# Mutations in a minibinder directed at Plasmodium LSm3

Target, the putative U6 snRNA-associated Sm-like protein LSm3 from Plasmodium: MEKIALIQNPLDYIRLNMEEEIFLKCKGDRELIGKLDAYDNHLNMILSNVRETYKYSVKENDEETVKKMERNLDMVFVRGDSIILVSSAMK

Starting design, a 94-residue minibinder: HSGKIKNIQRVKLIRLKNGKPVEEADLVLYQLDGEMKFVFKSKKHKVIVLIIDPLPKTAKELREIAKNVAKFLALKFGFDEVEMGESDNNDLPN

Backbone model:
């Protein structure tokens, strides 16, 4: 197995964000920002100090509106199957 | 009052010293209000965390999630062994 194949693995991108704040777009209109504490080769992840945002629809007076809920979580386990997008939250 | 707690899976994490158990921690996964959650409790820490979708559709999937969560917690908090415990109030197919 060559090192080039390991570097081309999508996990190499994730590794660069260890112990850093990352942004996750997840299924179900969920977004997470938190510190990446751990991950595996299936993209299962543990984040800490997480800010979760998700959207839901509310129907009032025959109109549908989209609302956002935000909450803070001490630690989140994220299944790899739920992740749509991973990016750095560097600013 | 919230909904009913179901699909419970317990796991024990064990810290060894010289091959002998010196500390245990408890991990409990459960489903409540359409979310999979867990509580991790050790001598020094109590942490309640959310597991993000998708929810397990089978008892095998529930056990796999529990093993994965336990593995990550063992690495983070320095535990050496993971011991799957009892399941409770399950309505999932095998």
């Amino acid at each position: 197995m060559e090192k080039i194949a390991l570097i081309q693995n999508p996990l190499d991108y994730i590794r660069l964000n260890m112990e850093e704040e990352i942004f996750l777009k997840c299924k179900g209109d969920r977004e997470l920002i938190g510190k990446l504490d751990a991950y595996d080769n299936h993209l299962n992840m543990i984040l800490s100090n997480v800010r979760e945002t998700y959207k839901y629809s509310v129907k009032e007076n025959d109109e549908e509106t989209v609302k956002k809920m935000e909450r803070n979580l001490d630690m989140v386990f994220v299944r790899g199957d739920s992740i749509i997008l991973v990016s750095s939250a560097m600013k | 009052h919230s909904g009913k707690i179901k699909n419970i899976q317990r796991v024990k994490l064990i810290r060894l010293k010289n091959g002998k158990p010196v500390e245990e921690a408890d991990l409990v996964l459960y489903q409540l209000d359409g979310e999979m959650k867990f509580v991790f409790k050790s001598k020094k820490h109590k942490v309640i965390v959310l597991i993000i979708d998708p929810l397990p559709k089978t008892a095998k999937e529930l056990r796999e999630i529990a093993k994965n969560v336990a593995k990550f917690l063992a690495l983070k908090f320095g535990f050496d062994e993971v011991e799957m415990g009892e399941s409770d109030n399950n309505d999932l197919p095998n």

The site lay mainly on the target's β-strands. Binder strand 4 paired with the target backbone at Phe77, while binder helix 1 covered the side chains of target Ile46, Met75 and Phe77. Charged target residues, including Arg30, Asp37, Arg71 and Arg79, bordered this hydrophobic patch.

All structures and binding effects described here were computed, and none was measured. Each trial made one mutation in the best design so far, termed the reference.

## 1. Valine 69 to isoleucine

Binder Val69, in helix 1, rested against target Phe77. In summary, the mutation to isoleucine was predicted to be neutral, and the starting design remained the reference. Ile69 met the same aromatic ring, which suggested that there was room for an extra methyl group but little to gain from it.

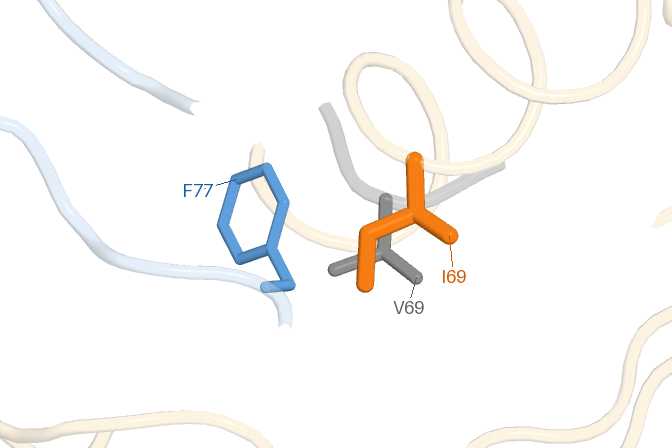
Binder valine 69 to isoleucine beside target Phe77, with the old side chain in gray, the new one in orange and the target residue in blue. Each close-up shows one of several predicted models, with close polar atoms joined by dashes; the description keeps to bonds found in a majority of the models.

## 2. Isoleucine 65 to leucine

Binder Ile65, one turn earlier in helix 1, lay against target Arg79. The leucine variant was expected to bind more weakly than the reference and was set aside. It could not be placed reliably on the target. Since the two side chains are isomers, the position of the branch may have mattered for fitting against the arginine's aliphatic stem.

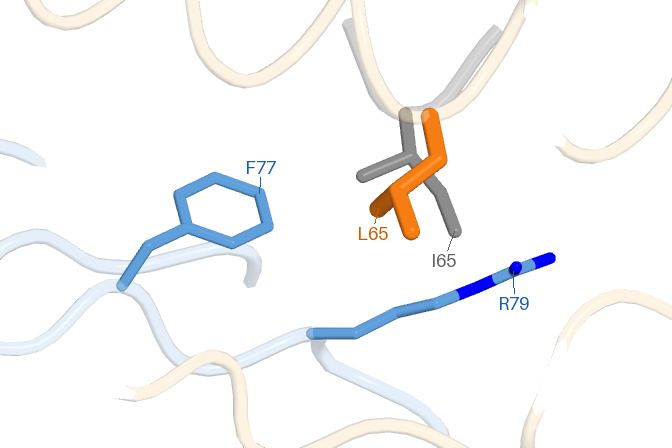
Binder isoleucine 65 to leucine, with target Phe77 and Arg79.

## 3. Valine 47 to leucine

Binder Val47, in strand 4, made a hydrophobic contact with target Met75. When the binder took on leucine here, the predicted result was a loss of binding, so valine stayed. The variant's contacts were uncertain. Leucine is longer and lacks the β-branching that suits a strand, and either difference could have disturbed the fit.

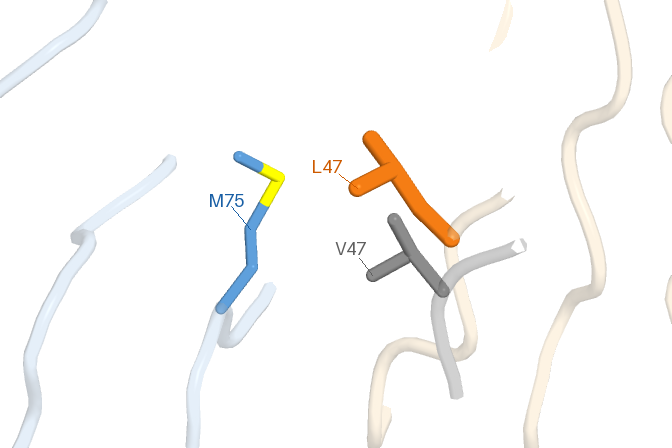
Binder valine 47 to leucine, with target Met75.

## 4. Glutamate 61 to alanine

Binder Glu61, in helix 1, formed a salt bridge with target Arg79. The prediction was that binding would be compromised if alanine replaced it, and the mutation was dropped. No dependable model of the complex emerged. Alanine has neither the charge nor the reach to pair with arginine, a plausible cost in this design.

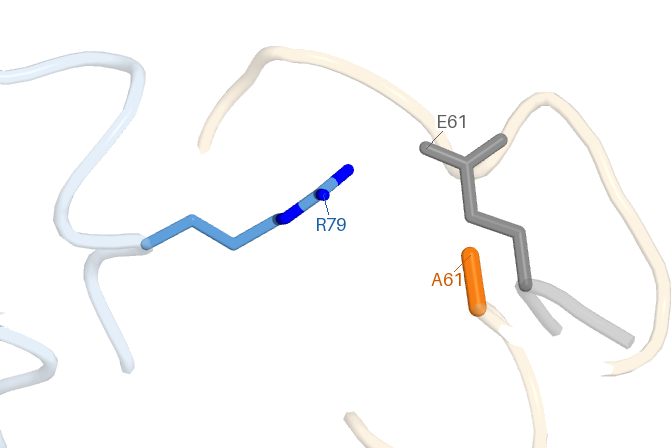
Binder glutamate 61 to alanine, with target Arg79.

## 5. Proline 54 to leucine

Binder Pro54, in the loop after strand 4, nestled against target Arg79 and Ser82 and made a backbone hydrogen bond to that arginine. Following the mutation to leucine, the complex showed impaired predicted binding, and proline was kept. The bound arrangement was unresolved. Proline's ring restricts the backbone, so a more flexible residue may have held the loop less well in its contacting shape.

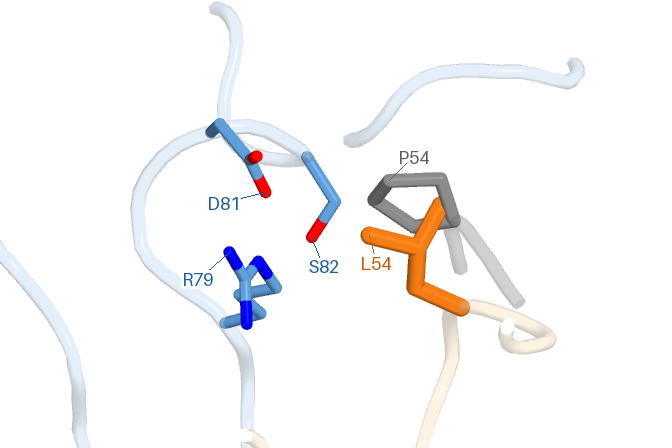
Binder proline 54 to leucine, with target Arg79, Asp81 and Ser82.

## 6. Proline 54 to histidine

The same binder proline, seated against target Arg79 and Ser82, was next changed to histidine. This mutation within the binding region was computed to disfavor binding and was not retained. Again the binder's position was uncertain. Similar outcomes for an aliphatic side chain and a polar aromatic one pointed to the loss of proline's compact, constrained shape as the shared cause.

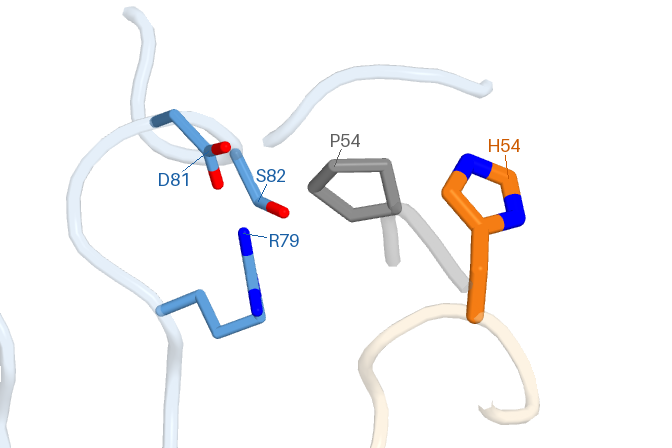
Binder proline 54 to histidine, with target Arg79, Asp81 and Ser82.

## 7. Lysine 76 to methionine

Binder Lys76, in helix 1, formed a salt bridge with target Asp37 and leaned on target Met75. In short, the mutation to methionine was a predicted setback, and the reference stood. No new contacts could be assigned with confidence. Methionine resembles lysine's flexible stem but has no charge, so hydrophobic contact alone probably could not replace the pairing with Asp37.

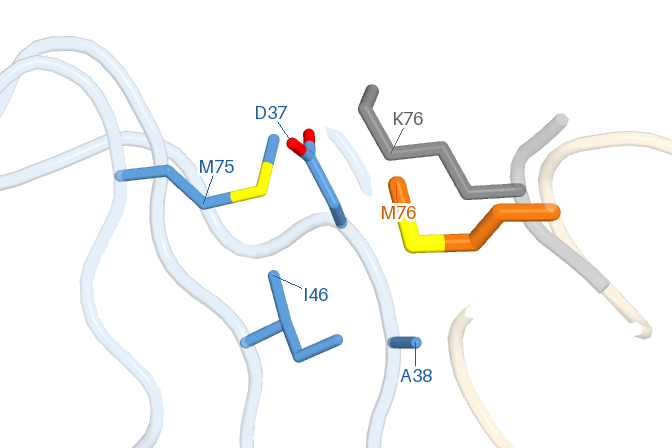
Binder lysine 76 to methionine, with target Asp37, Ala38, Ile46 and Met75.

## 8. Glutamate 35 to valine

Binder Glu35, in strand 3, made a salt bridge with target Arg71. Compared with the reference, the valine variant was expected to bind less tightly, and it was discarded. Its placement on the target was unreliable. A short, β-branched hydrocarbon may have given up the charge pair without offering a useful contact in return.

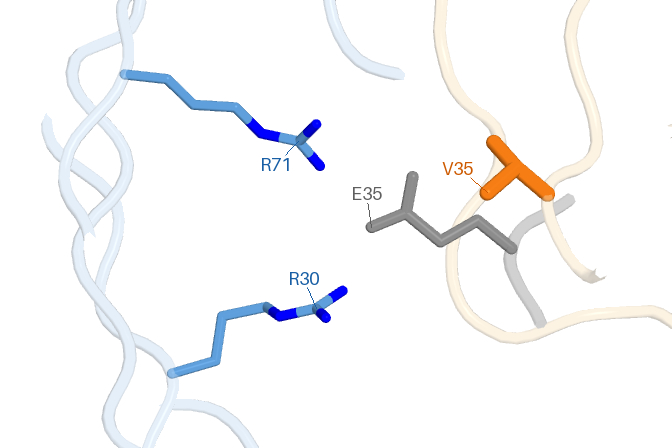
Binder glutamate 35 to valine, with target Arg30 and Arg71.

## 9. Glutamate 35 to isoleucine

Binder Glu35, still paired with target Arg71, was then changed to isoleucine. Taking on this residue resulted in a computed loss of binding, so glutamate remained. This variant also lacked a trustworthy bound structure. Isoleucine shares valine's branching and lack of charge, and its additional carbon apparently did not make it a suitable neighbor for arginine.

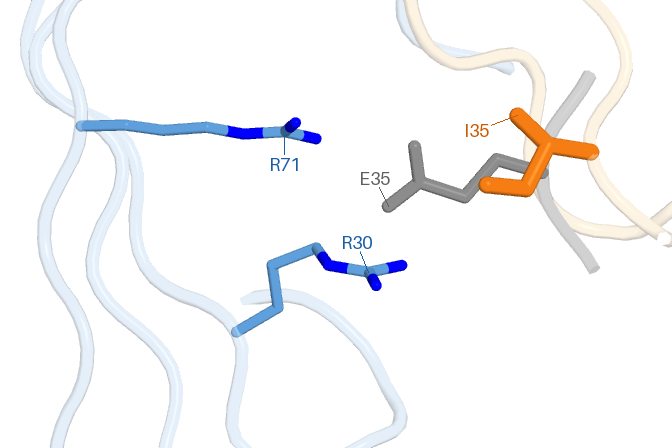
Binder glutamate 35 to isoleucine, with target Arg30 and Arg71.

## 10. Valine 49 to glycine

Binder Val49, in strand 4, pressed against target Met75 and Val76. The prediction was that binding would be greatly improved if glycine replaced it, and this variant became the reference.

Gly49 only grazed target Met75, but contacts shifted elsewhere. Binder Phe38 reached Met75, while binder Ile52 gained a contact with target Leu32 and a backbone hydrogen bond with target Arg79. Binder Asp53 lost its salt bridge to target Arg30 and its backbone hydrogen bond to target Ser82, and binder Glu61 lost its bridge to Arg79. Although glycine usually destabilizes strands, removing the valine side chain may have let the two backbones settle together and extend their pairing, outweighing these losses.

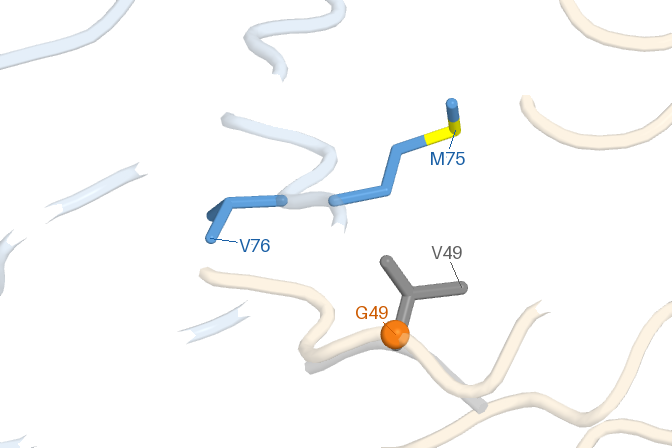
Binder valine 49 to glycine, with target Met75 and Val76.

## 11. Valine 69 to leucine

In the Gly49 reference, binder Val69 still touched target Phe77 from helix 1. After its mutation to leucine, the modelled complex showed impaired binding, and valine was kept. Leu69 maintained the contact, but binder Asn68 came away from target Phe77, and binder Ile52 from target Leu32. Because isoleucine had been tolerated, albeit in the starting design, leucine's shape seemed a likelier cause than its volume.

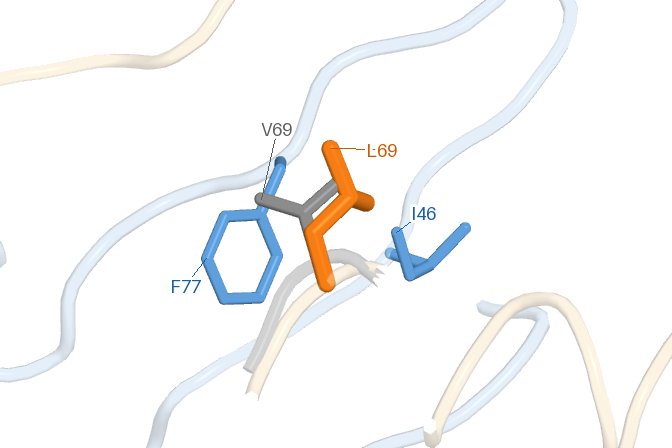
Binder valine 69 to leucine, with target Ile46 and Phe77.

## 12. Isoleucine 52 to proline

Binder Ile52, in strand 4, sat among target Arg30, Leu32, Val76 and Val78, and its backbone was hydrogen-bonded to those of target Phe77 and Arg79. Proline in this part of the binding region was predicted to disfavor binding and was not adopted.

Pro52 touched only Arg30 and Val76, and the backbone bonds disappeared. Proline lacks an amide hydrogen and fits poorly in strands, so broken pairing was the likely cause. Binder Asp53 also switched from target Arg79 to Arg30, and the binder's own Phe77 left target Met75. Contacts gained by binder Ile51 and Glu61 with target Arg79 evidently did not compensate.

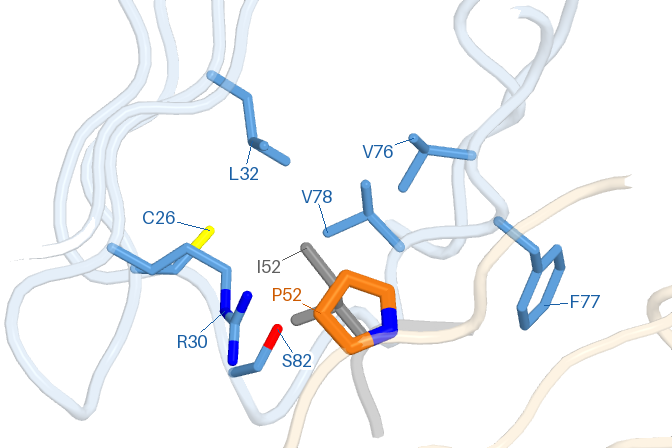
Binder isoleucine 52 to proline, with target residues including Arg30, Leu32, Val76, Phe77 and Val78.

## 13. Aspartate 53 to glycine

In the reference, binder Asp53, in the loop after strand 4, lay against target Arg79 and formed a salt bridge with it. In summary, the mutation to glycine was a predicted improvement, and it was carried forward with Gly49.

Gly53 only brushed target Arg79 and Ser82. However, binder Pro54 recovered its backbone hydrogen bond to Arg79 and reached target Asp81, and binder Glu61 regained its bridge to Arg79, while binder Ile52 lost touch with target Arg30. Glycine's backbone freedom may have helped seat the proline, and removing the aspartate may have freed the arginine for Glu61.

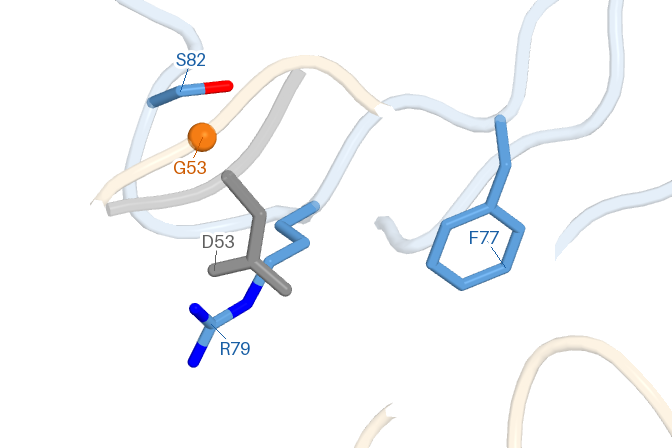
Binder aspartate 53 to glycine, with target Phe77, Arg79 and Ser82.

## 14. Lysine 76 to arginine

Binder Lys76, in helix 1, paired with target Asp37 and touched target Met75, close to the like charge of target Lys35. The arginine variant was expected to bind more weakly than the reference, so lysine was retained. Arg76 preserved the salt bridge and was no longer near Lys35, but it lost the Met75 contact. Together with the methionine trial, this suggested that the position needed both a positive tip and a stem lying against Met75.

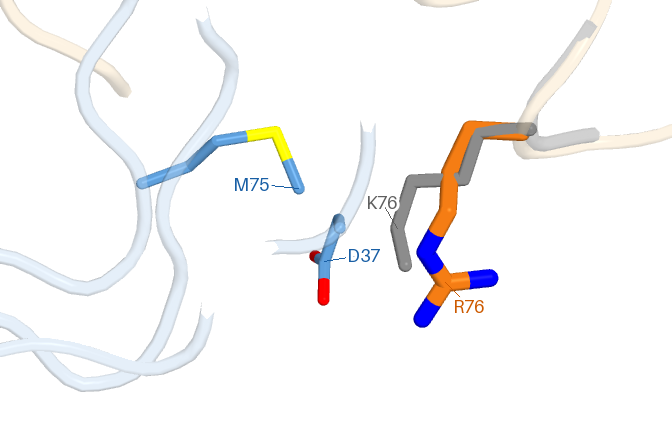
Binder lysine 76 to arginine, with target Asp37 and Met75.

## 15. Phenylalanine 72 to leucine

Binder Phe72, in helix 1, covered target Ala38, Tyr39, Asp40, Asn44, Ile46 and Phe77. When the binder took on leucine here, the computed result was an improvement in binding, and the variant became the reference.

Leu72 gave up Asp40, added target Met45 and kept the other neighbors. Binder Leu73 now reached target Ile46, and binder Lys76 lay against its salt-bridge partner, target Asp37. The smaller side chain probably allowed this part of the helix to sit more snugly on the target.

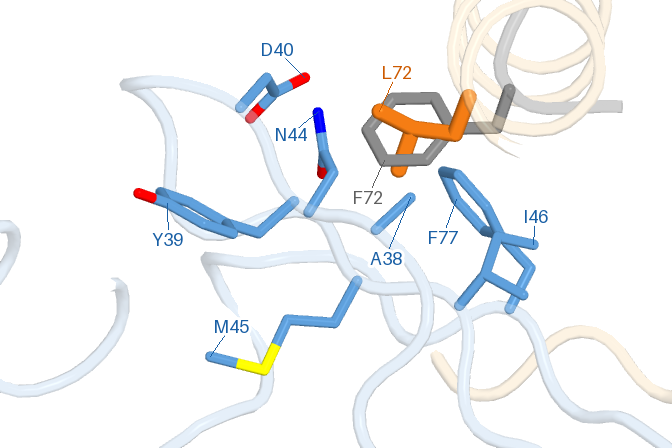
Binder phenylalanine 72 to leucine, with target Ala38, Tyr39, Asp40, Asn44, Met45, Ile46 and Phe77.

## 16. Glutamate 35 to tryptophan

In this reference, binder Glu35 in strand 3 formed salt bridges with target Arg30 and Arg71. Tryptophan at this point in the binding region had a roughly neutral influence on predicted binding, and the reference was unchanged. Trp35 lost the bridges but rested against Arg30. A broad aromatic ring can interact favorably with arginine, perhaps supplying compensation that valine and isoleucine could not, although those were tried in the starting design.

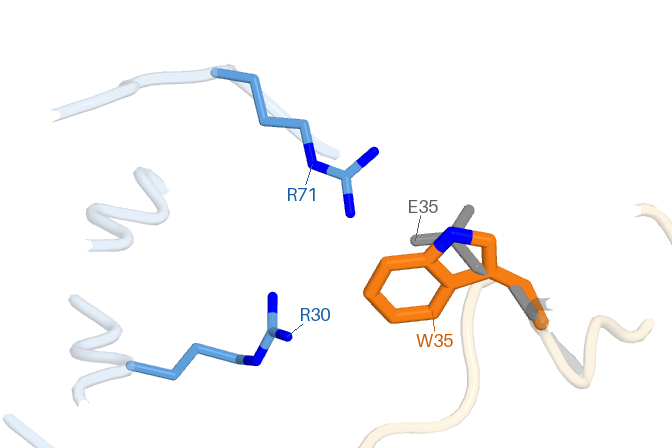
Binder glutamate 35 to tryptophan, with target Arg30 and Arg71.

## Final design and the target's preferences

Best design overall: HSGKIKNIQRVKLIRLKNGKPVEEADLVLYQLDGEMKFVFKSKKHKVIGLIIGPLPKTAKELREIAKNVAKLLALKFGFDEVEMGESDNNDLPN

This design combined valine 49 to glycine, aspartate 53 to glycine and phenylalanine 72 to leucine. It ranked far above the starting design in predicted binding, and its interface was modelled with confidence.

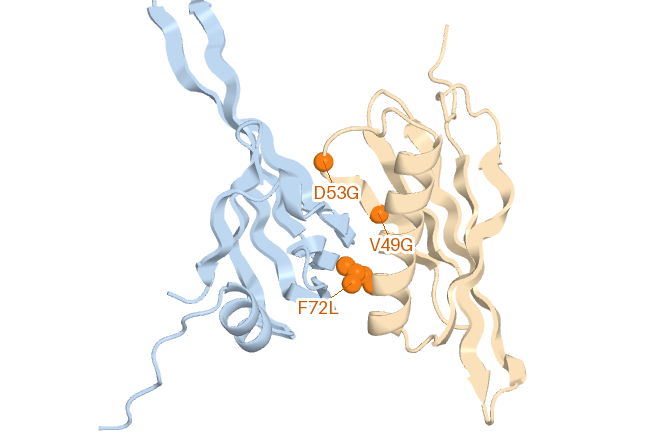
The whole final complex, with the target in pale blue, the binder in pale orange and the side chains that differ from the start as orange spheres.

The predictions favored a binder strand paired with the target backbone, through binder Leu50 and Ile52 opposite target Met75, Phe77 and Arg79. Hydrophobic side chains surrounded this pairing: binder Phe38, Val47 and Phe77 against target Met75, binder Ile51 and Val69 against target Phe77, and binder Leu72 and Leu73 against target Ile46. Every retained mutation made a residue smaller and brought new contacts at other positions, suggesting that room for neighbors mattered more than bulk at binder positions 49, 53 and 72.

At the charged border, the predictions favored a Gly53–Pro54 loop, an acidic Glu61 and a β-branched Ile65 in the binder around target Arg79, with binder Lys76 spanning target Asp37 and Met75. Binder position 35 accepted glutamate or, in the final design, tryptophan, and position 69 accepted valine or, in the starting design, isoleucine. The predictions disfavored proline at binder position 52, leucine at 47, 65 or 69, leucine or histidine at 54, alanine at 61, methionine or arginine at 76, and valine or isoleucine at 35.